The target was a circadian clock KaiB family protein from Nocardioides sp.

Target sequence: MNHDCAIEPGDQAEVSHQFRLFIAGASPRSARARNNLVRVCDDTVPGDYAIEVVDVLDQPDLAEDFSVLATPLVVRVTPLPPRRAVGDFTDLQRLAAAMDLYRLPQEESTT

Starting antibody Fv, numbered sequentially along each chain: VH: EVKLEESGGGLVQPGRSMKLSCVASGFRFRYSRMNWVRQSPEKGLEWIAQIWSKSMNAETYYSDSVKGRFTISRDDSKSSVYLQMKNLRSEDMGIYYCTWGGYRIHNWGQGTSVTVSS VL: DVVMTQTPLSLPVSLGDQASISCRSSQSLDDIFGYPYLHWYLQKPGQSPKLLIHRVSNRASGVPDRFSGSGSGTDFTLKISRVEAEDLGVYFCSQSDVNTSTFGGGTKLELK

All structures and binding effects here were predicted by a model, and experiments might show otherwise.

By the model's reckoning, the heavy Arg28Asn variant was a stronger binder than the starting design. Both the arginine and the smaller, neutral asparagine lay against target Val15 from CDR-H1. The antibody settled into a different position, and light Phe33 lost contact with target Leu92. These changes did not explain the gain, but the mutation was carried forward.

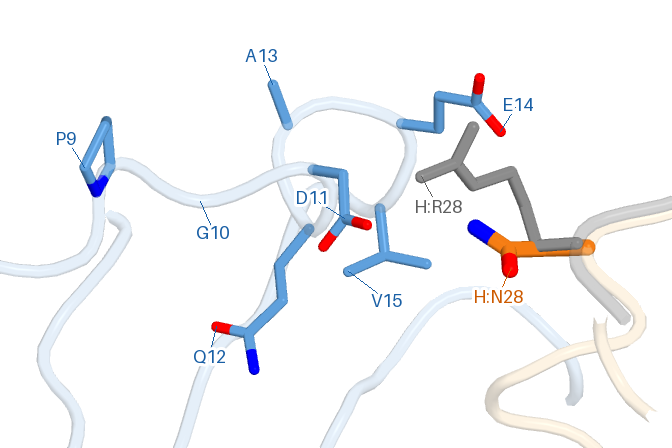
Heavy Arg28Asn beside target residues Pro9 to Val15, with the old side chain in gray, the new one in orange and the target's residues in blue. Each close-up shows one of several predicted models, with close polar atoms joined by dashes; the text goes by what most predictions agree on, which may be fewer bonds.

As far as predicted binding went, heavy Met56Val was highly detrimental. In the best design so far, this CDR-H2 methionine rested against target Arg34, Val38, Ile51 and Val53, a largely hydrophobic patch spanning helix and strand. With valine, the model could not place the antibody reliably. The short, branched side chain probably lacked the reach to fill the site, and methionine was retained.

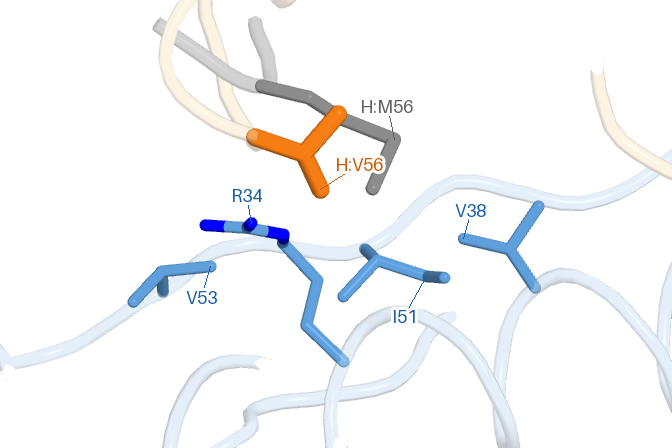
Heavy Met56Val with target Arg34, Val38, Ile51 and Val53.

Predicted binding with light Arg55Leu worsened. The CDR-L2 arginine had lain against target Asp43 and formed a salt bridge with it, whereas leucine only grazed target Arg103. A new contact between light Tyr35 and target Arg103 apparently did not make up for the lost charge pair, so the arginine stayed.

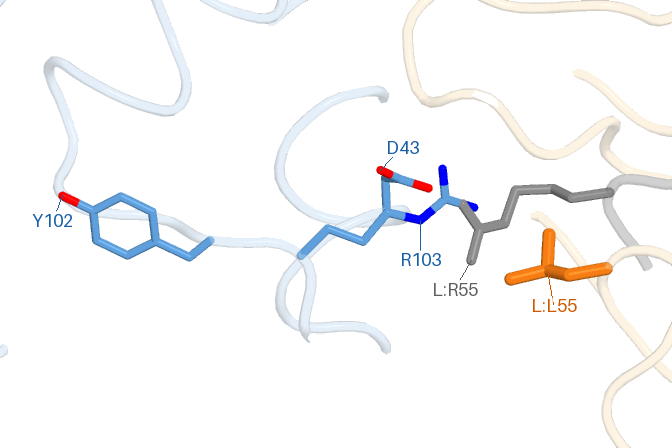
Light Arg55Leu with target Asp43, Tyr102 and Arg103.

The model judged the heavy Glu59Phe variant a far weaker binder than the best design so far. The CDR-H2 glutamate had formed a salt bridge with target Arg34, and with phenylalanine no dependable binding arrangement emerged. Replacing the carboxylate with a bulky, uncharged ring presumably deprived that helical arginine of an important partner. The mutation was discarded.

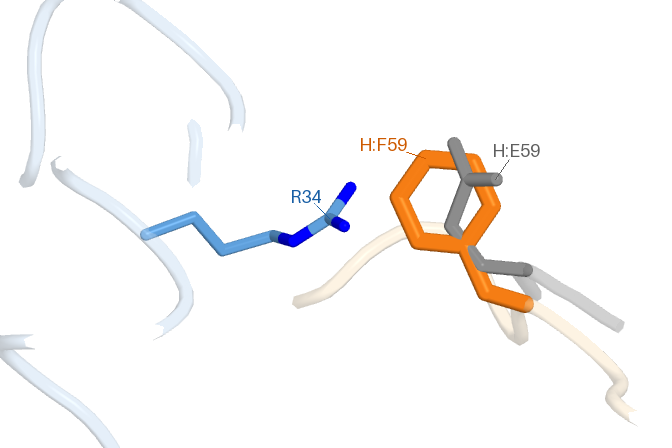
Heavy Glu59Phe with target Arg34.

For binding to the target, heavy Arg33Ile was predicted to be beneficial. It exchanged a CDR-H1 salt bridge with target Asp42 for a glancing contact with target Val38. The antibody shifted, and heavy Met56 lost touch with target Arg34, but CDR-H3 now engaged target Asp42 through backbone hydrogen bonds from heavy Gly102 and Tyr103 and a contact from heavy His106. The long arginine may have stood in the way of this arrangement, so that even its salt bridge was worth giving up. This variant became the best design so far.

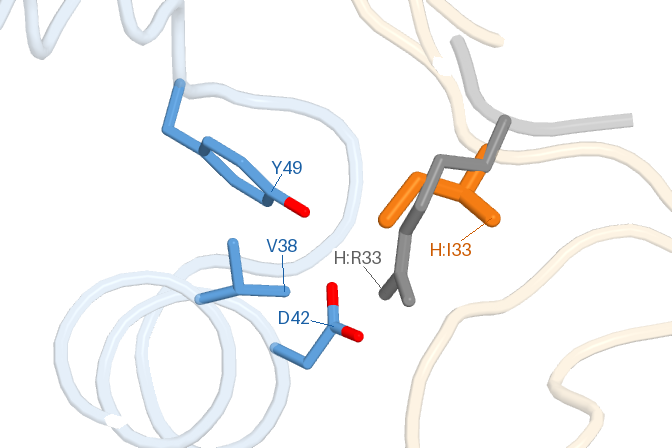
Heavy Arg33Ile with target Val38, Asp42 and Tyr49.

Modelled binding with heavy Ile33Ser declined. Where isoleucine had brushed target Val38, serine made no lasting contact, and heavy Trp52 and Tyr103 also lost their hold on that valine. Heavy Tyr103 gained a contact with target Asp42, and light Asp97 a salt bridge with target Arg39. Removing the arginine was thus probably only part of isoleucine's advantage, since its nonpolar bulk seemed to support the packing around target Val38. Isoleucine was kept.

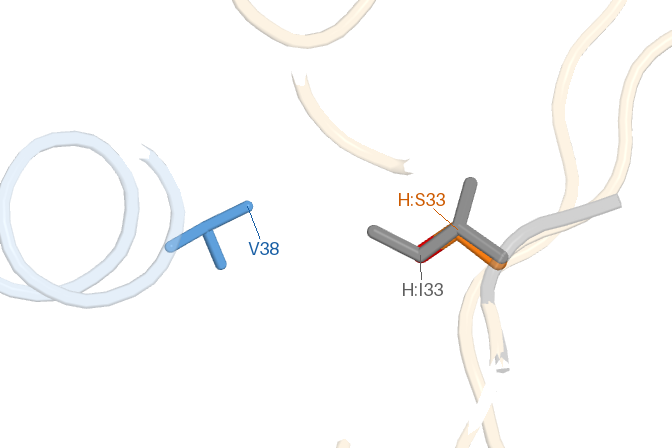
Heavy Ile33Ser with target Val38.

According to the model, the heavy Tyr31Lys variant bound much more weakly than the best design so far. Lysine still met target Ala50 from CDR-H1, as tyrosine had, but heavy Met56 lost target Val53 and heavy His106 lost target Asp42. A flexible, charged chain was plausibly a poor substitute for a broad ring against this small nonpolar strand residue, although the contacts only partly accounted for so large a drop. Tyrosine remained.

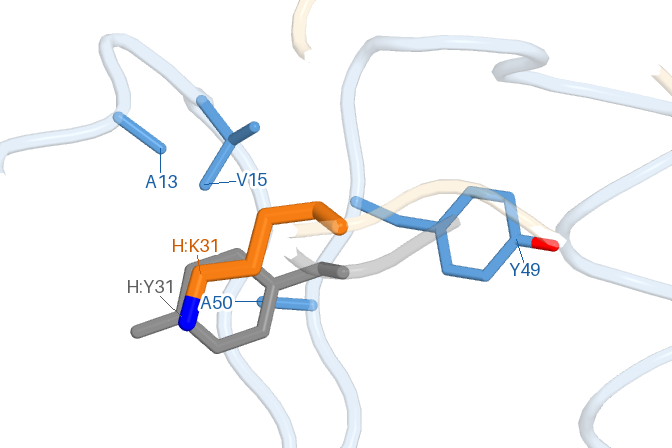
Heavy Tyr31Lys with target Ala13, Val15, Tyr49 and Ala50.

In terms of computed binding, light Arg59Gln was essentially neutral. Neither side chain at this CDR-L2 position engaged the target consistently, which probably explained why removing the charge mattered little. Elsewhere, light Tyr37 gained a contact with target Asp43, while heavy His106 lost its contact with target Asp42. The mutation was not adopted.

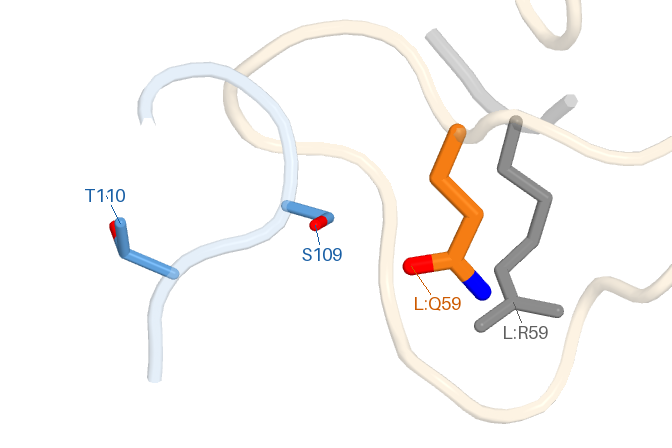
Light Arg59Gln with target Ser109 and Thr110.

Predicted binding with heavy Asn57Phe held about level. The CDR-H2 asparagine had only skimmed target Val53, and the phenylalanine lay properly against it. Heavy Ile33 closed on target Val38 and heavy Arg104 formed a hydrogen bond to the backbone of target Asp42, while heavy His106 left target Pro46. The added hydrophobic contact brought no clear net gain, and asparagine was retained.

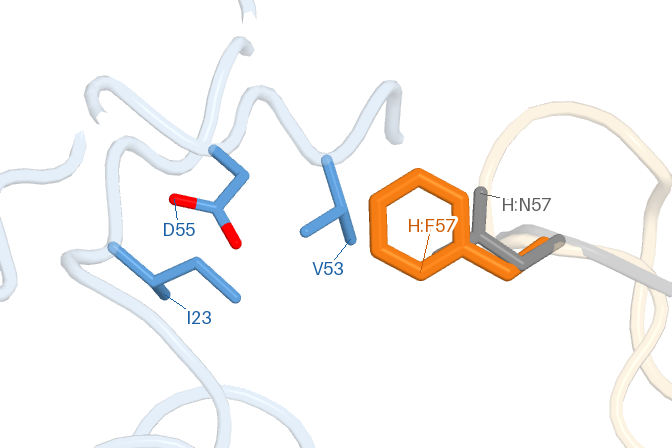
Heavy Asn57Phe with target Ile23, Val53 and Asp55.

The light Asn58Lys variant was, by the model's estimate, about as good a binder as the best design so far. Neither residue made a persistent contact from CDR-L2, so the added charge seemingly had no partner. Light Phe33 picked up target Gln93 as light Tyr35 released target Leu92. The mutation was left out.

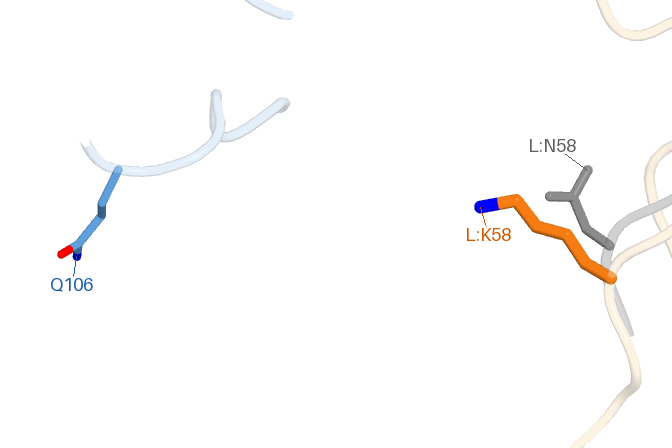
Light Asn58Lys with target Gln106.

As for binding the target, heavy Gly26Asn was predicted to be roughly neutral. This CDR-H1 position had no stable contact with or without a side chain. Nearby, heavy Arg30 gained a salt bridge with target Glu14, while heavy His106 lost target Asp42. These changes may have offset each other or simply mattered little, and glycine stayed.

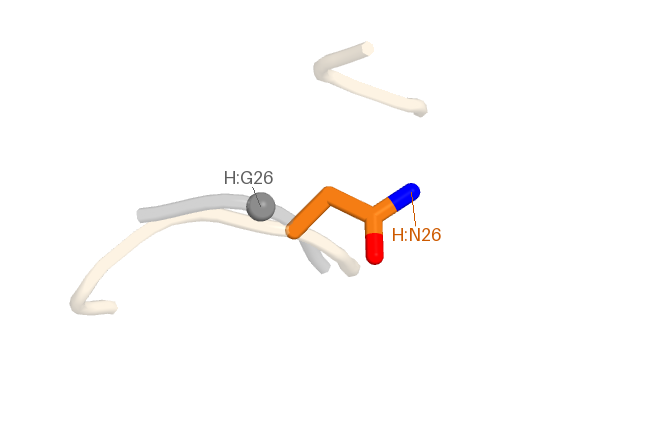
Heavy Gly26Asn, with no target residue close enough to be drawn.

Computed binding with heavy Met56Leu worsened. Methionine had been touching target Val38, Ile51 and Val53; leucine kept Val38 and Ile51 but met target Arg34 in place of Val53. The antibody moved, breaking the backbone hydrogen bond between heavy Ser55 and target Val53 and the contact between heavy His106 and target Asp42. Together with the more damaging valine substitution, this suggested that hydrophobicity alone was insufficient and that the site suited a long, unbranched side chain. Methionine was again kept.

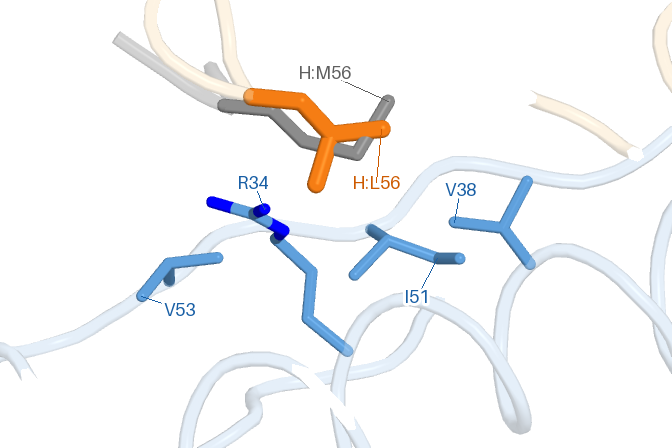
Heavy Met56Leu with target Arg34, Val38, Ile51 and Val53.

By the model's reckoning, the heavy Gly101Trp variant bound about as well as the best design so far. Despite its size, tryptophan made only the marginal contact with target Asp42 that glycine had made from CDR-H3. As the antibody repositioned, heavy Gly102 lost its hydrogen bond to target Asp42, and heavy Tyr103 traded target Val38 and Arg39 for Asp43. Heavy Asn28 reached target Ala13, and heavy Arg104 formed a salt bridge with target Glu107. Gains and losses appeared to balance, and the mutation was set aside.

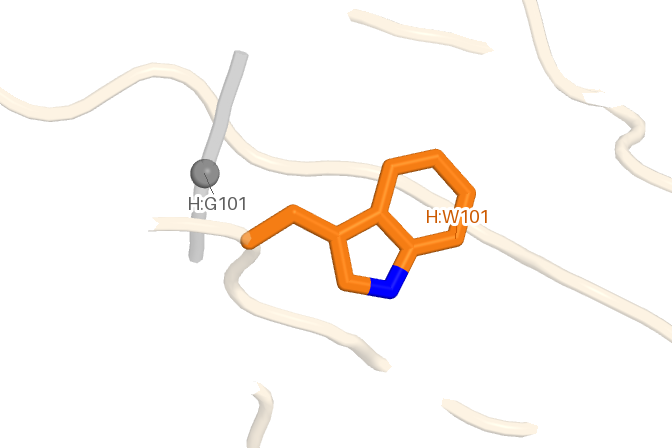
Heavy Gly101Trp, with no target residue near enough to be shown.

Where predicted binding was concerned, heavy Tyr103Lys was severely detrimental. The CDR-H3 tyrosine had rested on target Val38 and Arg39 while its backbone hydrogen-bonded to target Asp42. With lysine, the model found no convincing complex. Because lysine offers the same backbone, the likelier causes were the loss of the ring and the positive charge introduced near target Arg39. Tyrosine was retained.

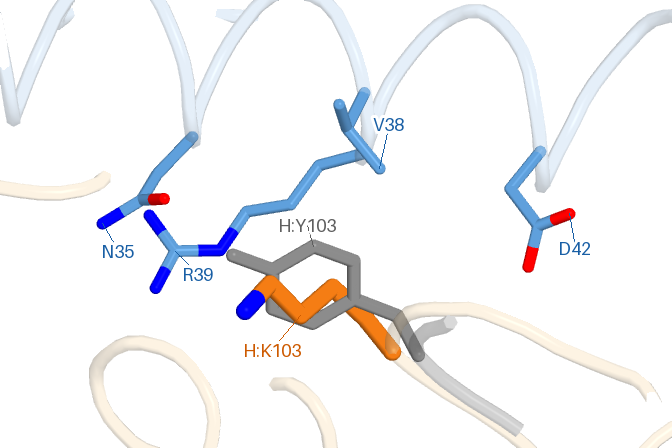
Heavy Tyr103Lys with target Asn35, Val38, Arg39 and Asp42.

Modelled binding with heavy Trp52Phe improved. The CDR-H2 tryptophan had covered target Arg34 and Val38, while phenylalanine contacted only Arg34. Heavy Ile33 now sat firmly against target Val38, and heavy Met56 regained target Arg34. Heavy Tyr103 exchanged its contact with target Val38 for one with Asp42, and heavy His106 lost target Pro46. The smaller ring may have let its neighbours fit the helix more closely while preserving an aromatic face for the arginine. The mutation was carried forward.

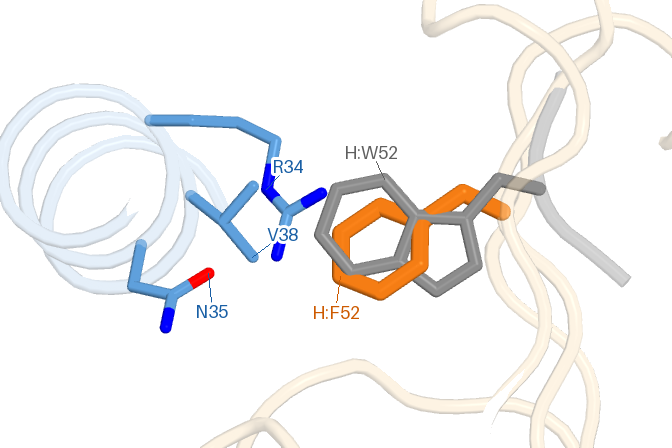
Heavy Trp52Phe with target Arg34, Asn35 and Val38.

The model rated the heavy Ser55Asp variant about equal as a binder to the best design so far. Aspartate lost the CDR-H2 serine's hydrogen bond to the backbone of target Ile51, but kept its contact with target Glu52 and its backbone hydrogen bond with target Val53. Heavy Met56 also lost target Val38, and heavy Tyr103 its hydrogen bond to target Asp43. The surviving backbone pairing may have mattered more than the side chain. Serine stayed.

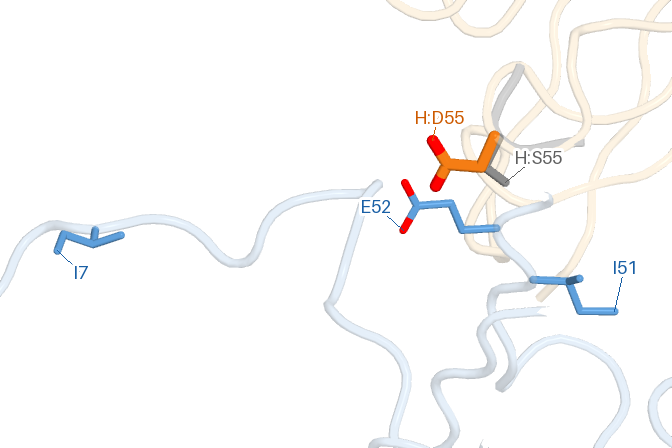
Heavy Ser55Asp with target Ile7, Ile51 and Glu52.

The best design overall combined heavy Arg28Asn, Arg33Ile and Trp52Phe. It had a confidently modelled interface and was predicted to bind far better than the starting design.

Final sequence: VH: EVKLEESGGGLVQPGRSMKLSCVASGFNFRYSIMNWVRQSPEKGLEWIAQIFSKSMNAETYYSDSVKGRFTISRDDSKSSVYLQMKNLRSEDMGIYYCTWGGYRIHNWGQGTSVTVSS VL: DVVMTQTPLSLPVSLGDQASISCRSSQSLDDIFGYPYLHWYLQKPGQSPKLLIHRVSNRASGVPDRFSGSGSGTDFTLKISRVEAEDLGVYFCSQSDVNTSTFGGGTKLELK

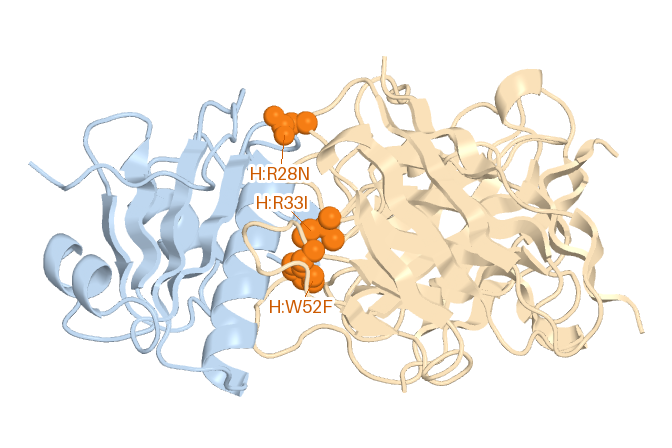
The whole final complex, with the target in pale blue, the binder in pale orange and the side chains that differ from the start as orange spheres.

Taken together, the predictions favored a binder that gripped the target helix bearing Arg34, Val38, Arg39, Asp42 and Asp43, along with the strand from Ala50 to Val53. The most sensitive positions were in the heavy chain: an unbranched methionine at 56 to span helix and strand, glutamate at 59 to pair with target Arg34, and tyrosines at 31 and 103 against target Ala50 and Arg39, respectively. Target Asp43 was better served by arginine than leucine at light 55, while target Asp42 was well accommodated by the CDR-H3 backbone. Around target Arg34 and Val38, the model preferred moderate nonpolar bulk, with isoleucine at heavy 33 and phenylalanine at heavy 52. It also preferred asparagine to arginine at heavy 28, for reasons that remained unclear.

The predictions argued against branched replacements for heavy Met56, lysine in place of either tyrosine, arginine or serine at heavy 33, and hydrophobic substitutions that broke the charge pairs with target Arg34 and Asp43. The mutations tried at heavy 26, 55, 57 and 101 and at light 58 and 59 were tolerated but offered no clear predicted benefit.